The surface this nanobody covered on its target, a DUF4333 domain-containing protein from Mycobacteroides, had two main parts. One was a helix face, where small alanines sat among charged and polar residues. The other was a strand edge carrying both acidic and hydrophobic side chains.

Target sequence: MAEIPKSQLESDLKQAIKAKTGTSMRTVECKGPLKGQIGFKQYCVATAETDGSSAGVEVTATSVKGDGIDYDIEFVPAS

Starting nanobody: EVQLVESGGGLVQAGGSLRLSCVASGITISDDTLAWYRQPPGNERDWVATILPYGTNYADSVKGRFTVSRDNAKNTLYLQMNSLEPEDTATYYCWDVMAEIWGQGTLVTVSS

This is the structural model for those sequences.
Amino acid sequence: MAEIPKSQLESDLKQAIKAKTGTSMRTVECKGPLKGQIGFKQYCVATAETDGSSAGVEVTATSVKGDGIDYDIEFVPAS
Amino acid sequence: EVQLVESGGGLVQAGGSLRLSCVASGITISDDTLAWYRQPPGNERDWVATILPYGTNYADSVKGRFTVSRDNAKNTLYLQMNSLEPEDTATYYCWDVMAEIWGQGTLVTVSS
């Protein structure tokens, strides 16, 4: 897969964050797509449903497959 | 009624491999986000891995050793666990994030 488009990455990350943390996100806004290049980093902002708080999300592509891209998620503390 | 049922747990020696299954009924999981969690004895449930429509992600402690996949024809989620360590001993649960449904769990014991 050459990339996960921006809107699909945003939709996936809402679910990935809920899966990892149990926390529902109101929005996830990414700066762009996740390119299918190992080590590619994309930066997003996630806003929590419960209190409207926001956190940075760094997404790193780790494996590229025909129908998807594996990636790591890391929360970046607000600066 | 929506159910997730894990299976494939057991006793395995360190360095061994095991494949867990999570069979869904009452829903189709082909486009769902599903996760594996594990609960070591006497500890809280820890996130292990997630499968999403467009990708997967893994906890650092299992990356490179565990692989999550799904078989849409069998409505089944899998967790392939390789290079098992005693620290992987836990009850493993699957969770459908969208339906908010947990399975009953399957016990994995890794002996040294």
């Amino acid at each position: 897969m050459a990339e996960i488009p921006k809107s699909q990455l945003e939709s996936d990350l809402k679910q990935a964050i809920k899966a990892k943390t149990g926390t529902s996100m109101r929005t996830v806004e990414c700066k762009g797509p996740l390119k299918g290049q190992i080590g590619f980093k994309q930066y997003c902002v996630a806003t929590a449903e419960t209190d409207g708080s926001s956190a940075g999300v760094e997404v790193t592509a780790t494996s590229v497959k025909g129908d998807g891209i594996d990636y790591d998620i890391e929360f970046v503390p607000a600066s | 009624e929506v159910q997730l049922v894990e299976s494939g747990g057991g006793l395995v020696q360190a360095g061994g491999s095991l494949r867990l299954s999570c069979v869904a009924s009452g829903i189709t999981i082909s486009d769902d986000t599903l996760a594996w969690y594990r609960q070591p004895p006497g500890n809280e449930r820890d996130w292990v891995a997630t499968i999403l429509p467009y990708g997967t992600n893994y906890a650092d402690s299992v990356k490179g050793r565990f692989t999550v996949s799904r078989d849409n024809a069998k409505n089944t989620l899998y967790l392939q666990m390789n290079s098992l360590e005693p620290e992987d001993t836990a009850t493993y649960y699957c969770w459908d994030v969208m339906a908010e449904i947990w399975g009953q769990g399957t016990l994995v014991t890794v002996s040294s």

Every structure and binding verdict here was computed rather than measured. Residues are numbered sequentially along each chain, without an antibody numbering scheme.

In the starting model, the binder's CDR2 loop ran along target residues I69 to Y71 and reached across to the helix. CDR1 met the helix at Q15, while CDR3 and nearby framework residues covered it from Q15 to K20. Each variant was compared with the reference, the best design up to that point, beginning with this one.

## Variant 1: L52Y

For L52Y, the model expected binding to fall sharply. The leucine, in CDR2, had rested against D12, Q15 and A16 of the target helix. With tyrosine, the binder could not be placed reliably, perhaps because a long, rigid ring did not fit so close to the helix. Leucine stayed.

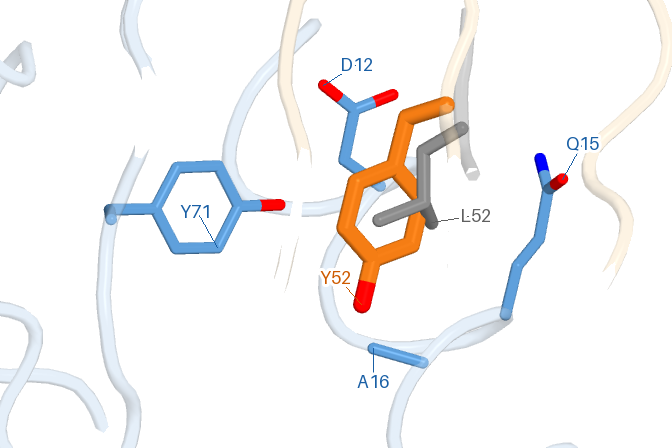
L52Y beside target D12, Q15, A16 and Y71, with the old side chain in gray, the new one in orange and target residues in blue. The close-ups each come from a single predicted structure, whose polar contacts are dashed; a bond that most other predictions lack is treated as absent in the text.

## Variant 2: Y54F

Y54F was predicted to strongly disfavor complex formation. This CDR2 tyrosine had lain against target M1, I4 and Q8, while its backbone hydrogen-bonded to D12 and I69. Phenylalanine lacks only the hydroxyl, yet no dependable pose emerged and the change was dropped. Since those hydrogen bonds did not use the hydroxyl, the contacts left the loss unexplained.

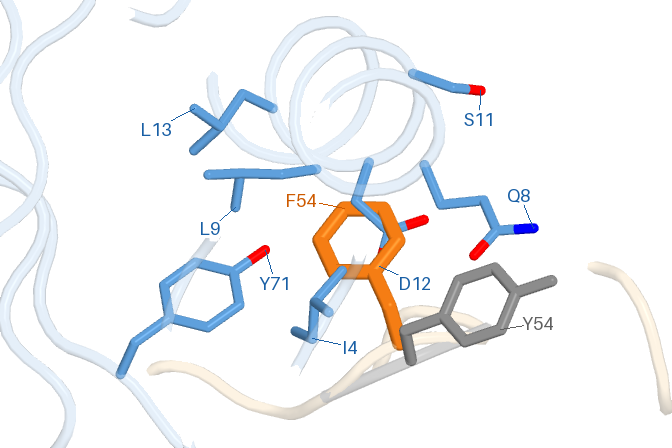
Y54F, overlaid on the reference pose, among target residues including I4, Q8, D12 and Y71.

## Variant 3: L52W

The model suggested that L52W left affinity far lower than before. Leucine's fit against target D12, Q15 and A16 gave way to an uncertain placement, as it had with tyrosine. The space appeared too tight for a large aromatic side chain, and the reference stood.

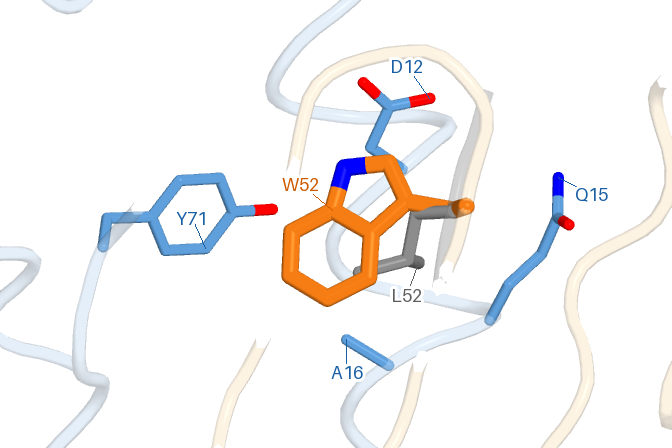
L52W with target D12, Q15, A16 and Y71.

## Variant 4: T33V+N57L

There was reason to expect that T33V+N57L made binding weaker. In CDR1, valine still touched target Q15 but lost threonine's hydrogen bond to it, and the binder's M98 lost contact with Q15 too. In CDR2, leucine settled against target A16, Y71 and I73, which asparagine had only grazed. The pair was discarded despite that added packing, though neither change could be blamed alone.

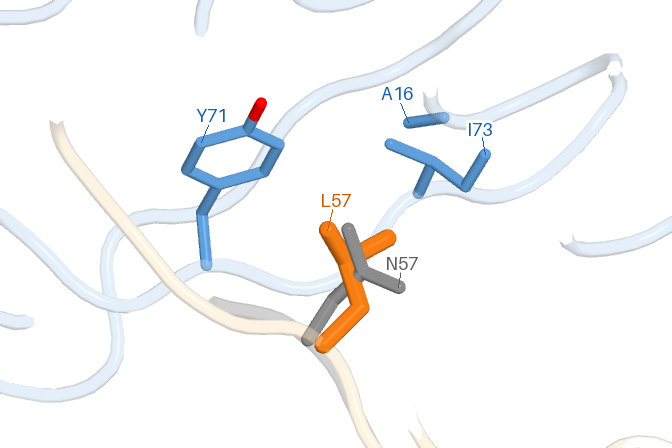
N57L with target A16, Y71 and I73.

## Variant 5: Y58V+M98F

Swapping in Y58V+M98F was predicted to leave the nanobody a weaker binder. Y58, in CDR2, had only brushed target D70, while M98, in CDR3, had leaned on target Q15. The variant had no trustworthy pose to show whether the lost ring or the added one mattered more. Neither change was kept.

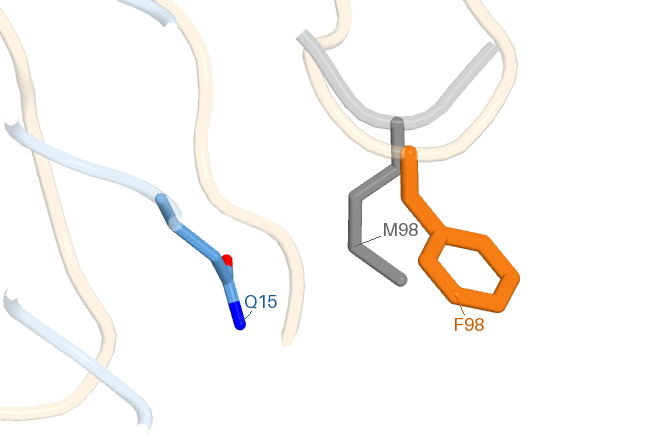
M98F beside target Q15.

## Variant 6: T33Q

With T33Q, the model expected a steep drop in binding. Threonine had both touched and hydrogen-bonded to target Q15. Glutamine can also form hydrogen bonds, but the complex became uncertain, suggesting that its longer side chain lacked room. The reference was unchanged.

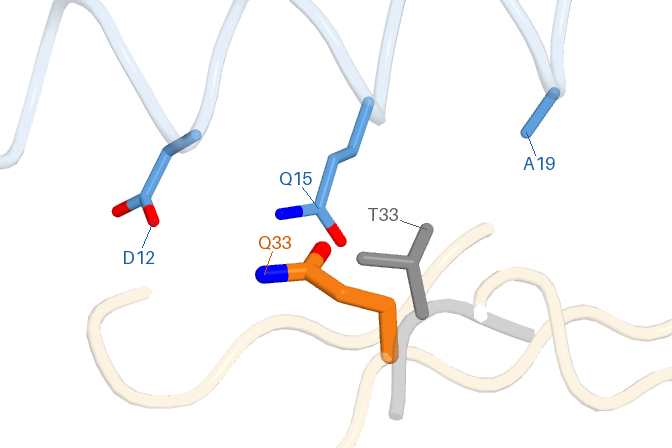
T33Q with target D12, Q15 and A19.

## Variant 7: E100R

E100R likely disfavored complex formation, and by a wide computed margin. The CDR3 glutamate had lain against target K18 and formed a salt bridge with it. Arginine replaced that negative charge with a positive one, and repulsion plausibly explained why no convincing pose remained. Glutamate stayed.

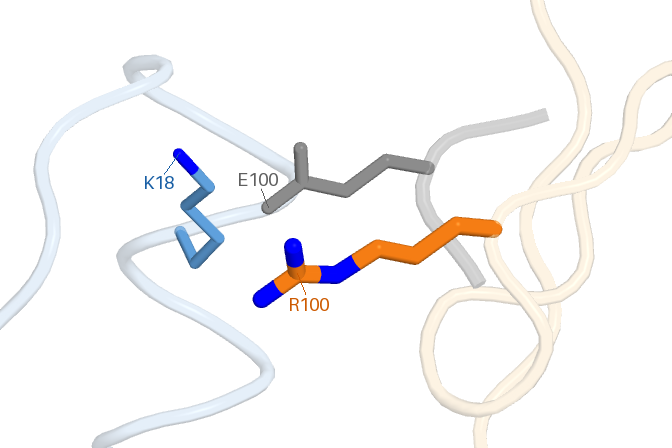
E100R beside target K18.

## Variant 8: Y58E

The model suggested that Y58E lowered affinity. A glancing contact with target D70 became one with D72, and the binder's Y54 came away from target I4. A negative charge near these aspartates was probably unwelcome, and the change was dropped.

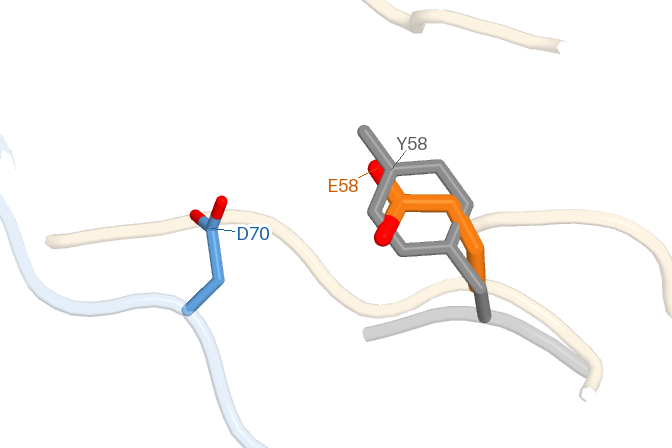
Y58E beside target D70.

## Variant 9: T33I

There was reason to expect much weaker binding from T33I. Isoleucine added bulk and removed the hydroxyl available to target Q15, and the model found no reliable arrangement. Together with the glutamine result, this pointed to a size limit at position 33. The reference stood.

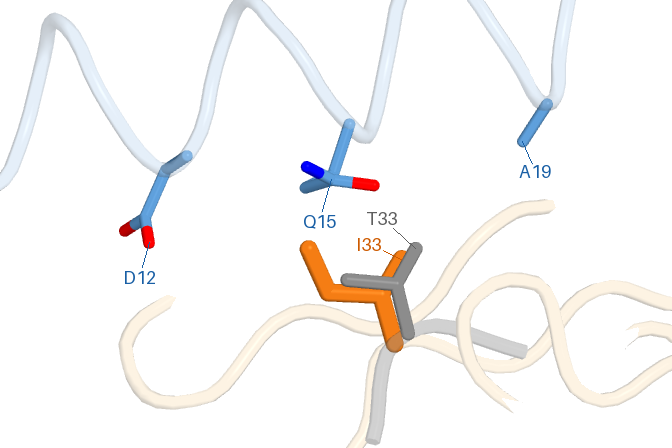
T33I with target D12, Q15 and A19.

## Variant 10: P53H

Swapping in P53H was predicted to make the nanobody a stronger binder. The CDR2 proline had skimmed target D12 and D67; histidine skimmed only D12, and the binder's V97 lost its packing against target A19. These contacts did not explain the gain, although removing proline may have eased the loop's backbone. This variant became the reference.

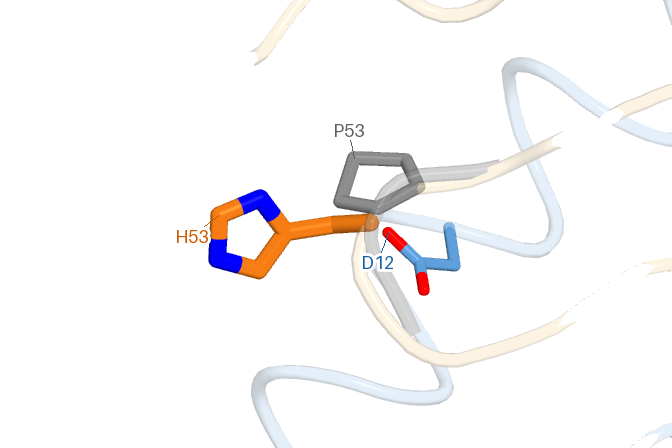
P53H beside target D12.

## Variant 11: G55V

For G55V, the model expected binding to fall a long way. The CDR2 glycine had made only faint contact with target I69 and D70, whereas valine pressed against Y71. Binder Y37 and N57 gained hydrogen bonds to the backbone of target K20 and Y71, respectively, and binder W95 reached target G22. However, the neighboring Y54 lost its seat on target M1, I4 and Q8. Adding a side chain may have reshaped the loop at that tyrosine's expense, and glycine stayed.

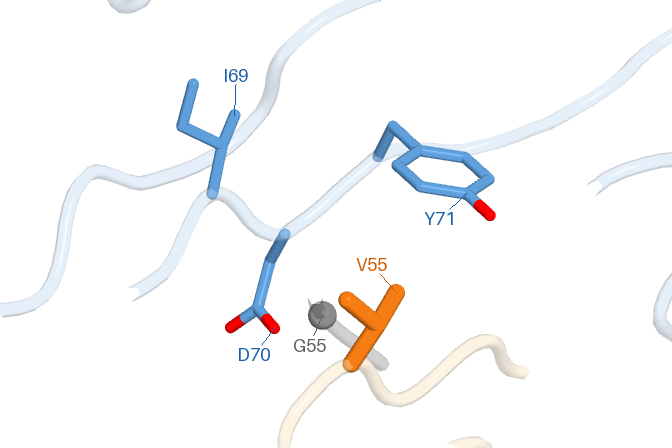
G55V with target I69, D70 and Y71.

## Variant 12: Y58K

By the model's account, Y58K likely favored complex formation. Tyrosine had grazed target D70 and D72, and lysine merely grazed D72, but binder N57 gained a hydrogen bond to the target's Y71 backbone and packing against I73. No salt bridge appeared at the lysine, yet the contrast with glutamate suggested a longer-range attraction to the acidic strand. Y58K joined P53H in the reference.

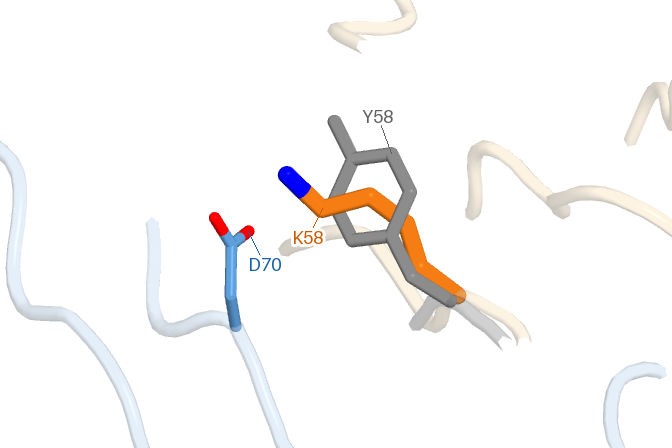
Y58K beside target D70.

## Variant 13: L52Y

The model suggested that L52Y, now made on the updated reference, again left affinity far lower. Replacing the leucine that met target D12, Q15 and A16 once more left the pose unresolved. The changes at 53 and 58 had apparently made no room for a ring, so leucine remained.

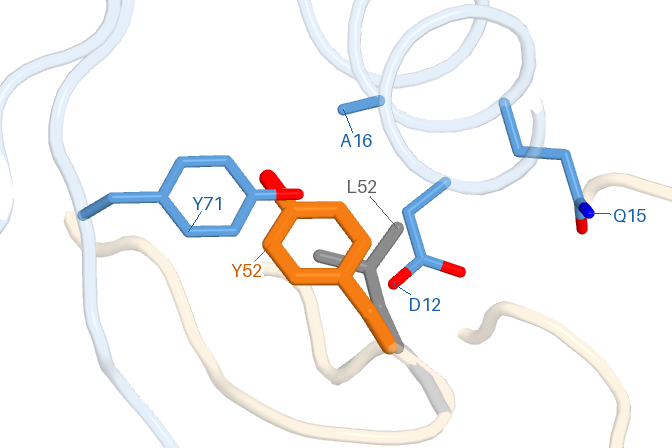
L52Y with target D12, Q15, A16 and Y71.

## Variant 14: T33S+N57V

There was reason to expect that T33S+N57V made binding stronger. Serine stayed against target Q15 without threonine's hydrogen bond. Valine gave up asparagine's bond to the target's Y71 backbone and nestled against both Y71 and I73. Elsewhere, the backbones of binder H53 and V97 gained hydrogen bonds to target D12 and K18, respectively, and binder W95 packed against target A19.

A small residue by the helix and a compact hydrophobic one by the strand may have seated the binder better than the bulkier T33V+N57L had. Their contributions could not be separated, and both entered the reference.

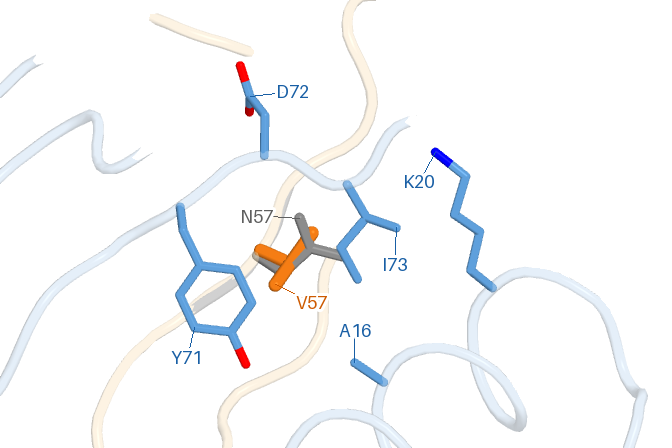
N57V with target A16, K20, Y71, D72 and I73.

## Variant 15: T56K

Swapping in T56K gave a weaker predicted binder. This CDR2 position kept its backbone hydrogen bonds to target D70 and Y71, but threonine's side-chain bond to D70 became simple packing. A well-placed hydroxyl seemed worth more here than a positive charge, and threonine stayed.

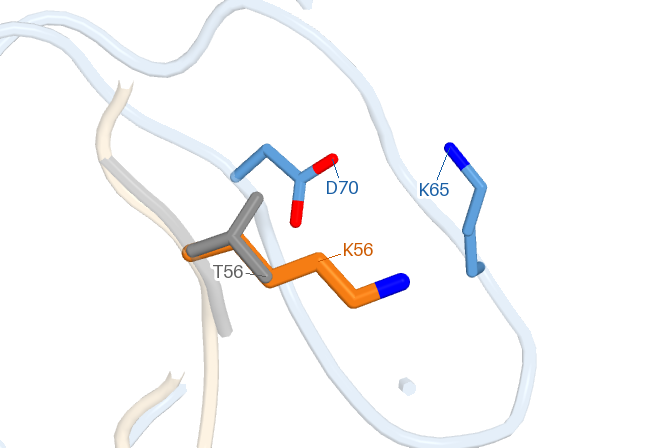
T56K with target K65 and D70.

## Variant 16: M98L

For M98L, the model expected binding to hold about steady. Leucine leaned on target Q15 as methionine had, suggesting that either medium-sized hydrophobic side chain could serve. The reference kept methionine.

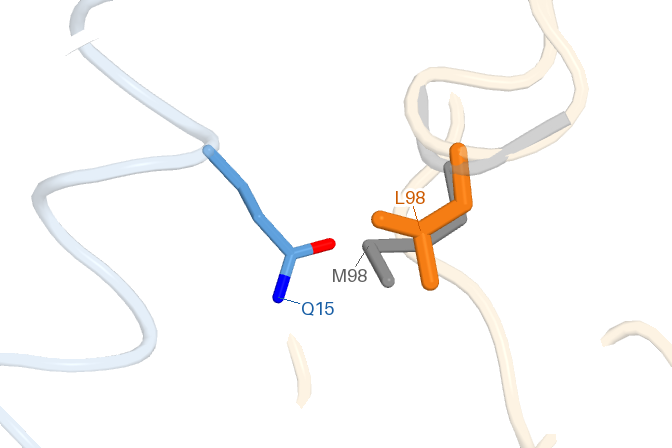
M98L beside target Q15.

## Variant 17: T50V

T50V was predicted to leave complex formation essentially unaffected. The CDR2 threonine had touched target A19, and the similarly shaped valine touched A16 as well. The hydroxyl appeared dispensable, but the extra contact brought no clear benefit and the change was not adopted.

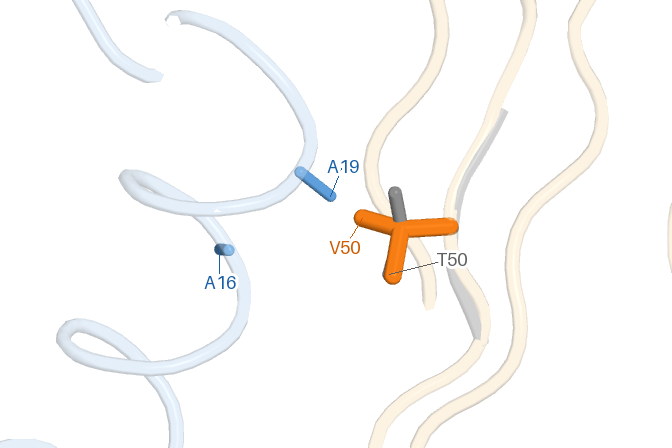
T50V with target A16 and A19.

## Variant 18: E100A

The model suggested that E100A left affinity lower than before. Alanine made no lasting contact with the target, so the salt bridge and packing with K18 disappeared, along with the backbone hydrogen bond from binder V97 to that lysine. Removing the charge seemed less costly than reversing it had been on the earlier reference, but both results argued for glutamate, which stayed.

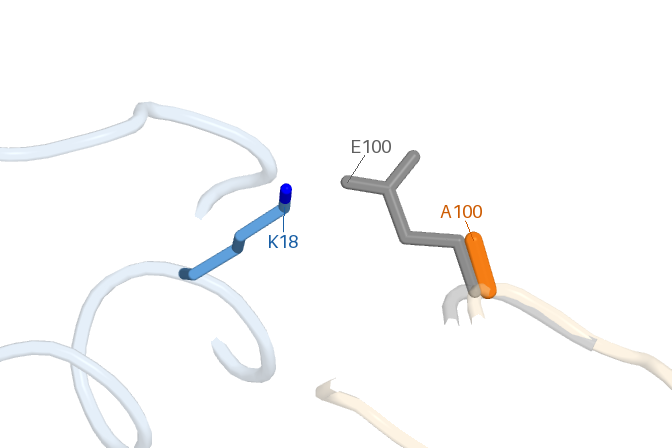
E100A beside target K18.

## Variant 19: H53F+V57T

There was reason to expect that H53F+V57T made binding neither stronger nor weaker. Phenylalanine preserved the backbone hydrogen bond to target D12, which needs no histidine side chain. Threonine remained against target Y71 and bonded to its backbone, but lost the packing with I73. That may have been an even trade, though the two changes could also have offset each other. The reference stood.

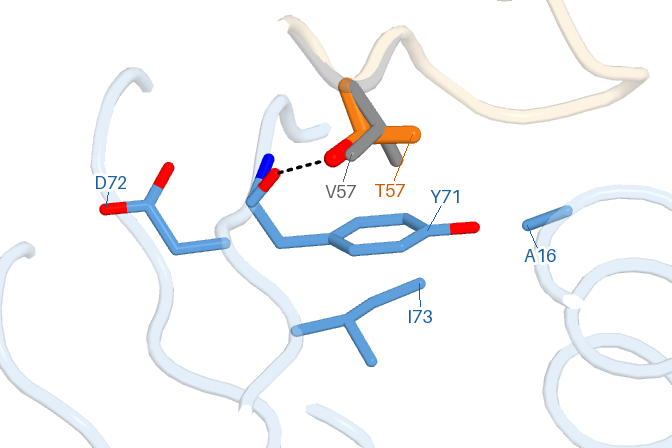
V57T with target A16, Y71, D72 and I73.

## What this target wanted

The best design overall was variant 14, which carried T33S+P53H+N57V+Y58K. It was predicted to bind far better than the starting nanobody, and its interface was modelled with confidence.

Final nanobody: EVQLVESGGGLVQAGGSLRLSCVASGITISDDSLAWYRQPPGNERDWVATILHYGTVKADSVKGRFTVSRDNAKNTLYLQMNSLEPEDTATYYCWDVMAEIWGQGTLVTVSS

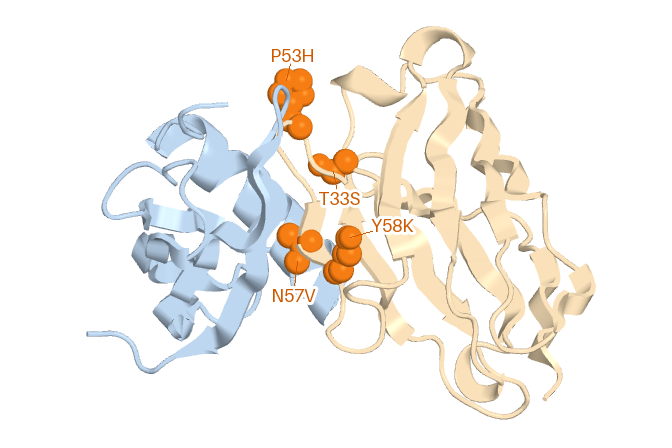
The whole final complex, with the target in pale blue, the binder in pale orange and the side chains that differ from the start as orange spheres.

Along the target strand, the predictions favored a CDR2 that paired backbone to backbone through Y54 and T56. They preferred tyrosine at 54, against the target's N-terminal residues, glycine at 55, and threonine at 56 with its hydroxyl on target D70. A compact side chain at 57 suited target Y71 and I73, although it was only ever changed in pairs. Near target D72, positive charge was favored: binder K63 made a salt bridge, and lysine at 58 outperformed tyrosine.

Along the helix, the predictions favored leucine at binder position 52, a small serine or threonine at 33, and glutamate at 100 facing target K18. Binder Y37, W47, W95 and V97 completed the cover around target K18 to K20 but were never varied. Histidine was preferred over proline at 53, and there was latitude for valine at 50, leucine at 98, and phenylalanine at 53 together with threonine at 57.

The predictions argued against large rings at binder position 52, added bulk at 33, phenylalanine at 54, valine at 55, lysine at 56, a negative charge at 58, and losing the negative charge at 100.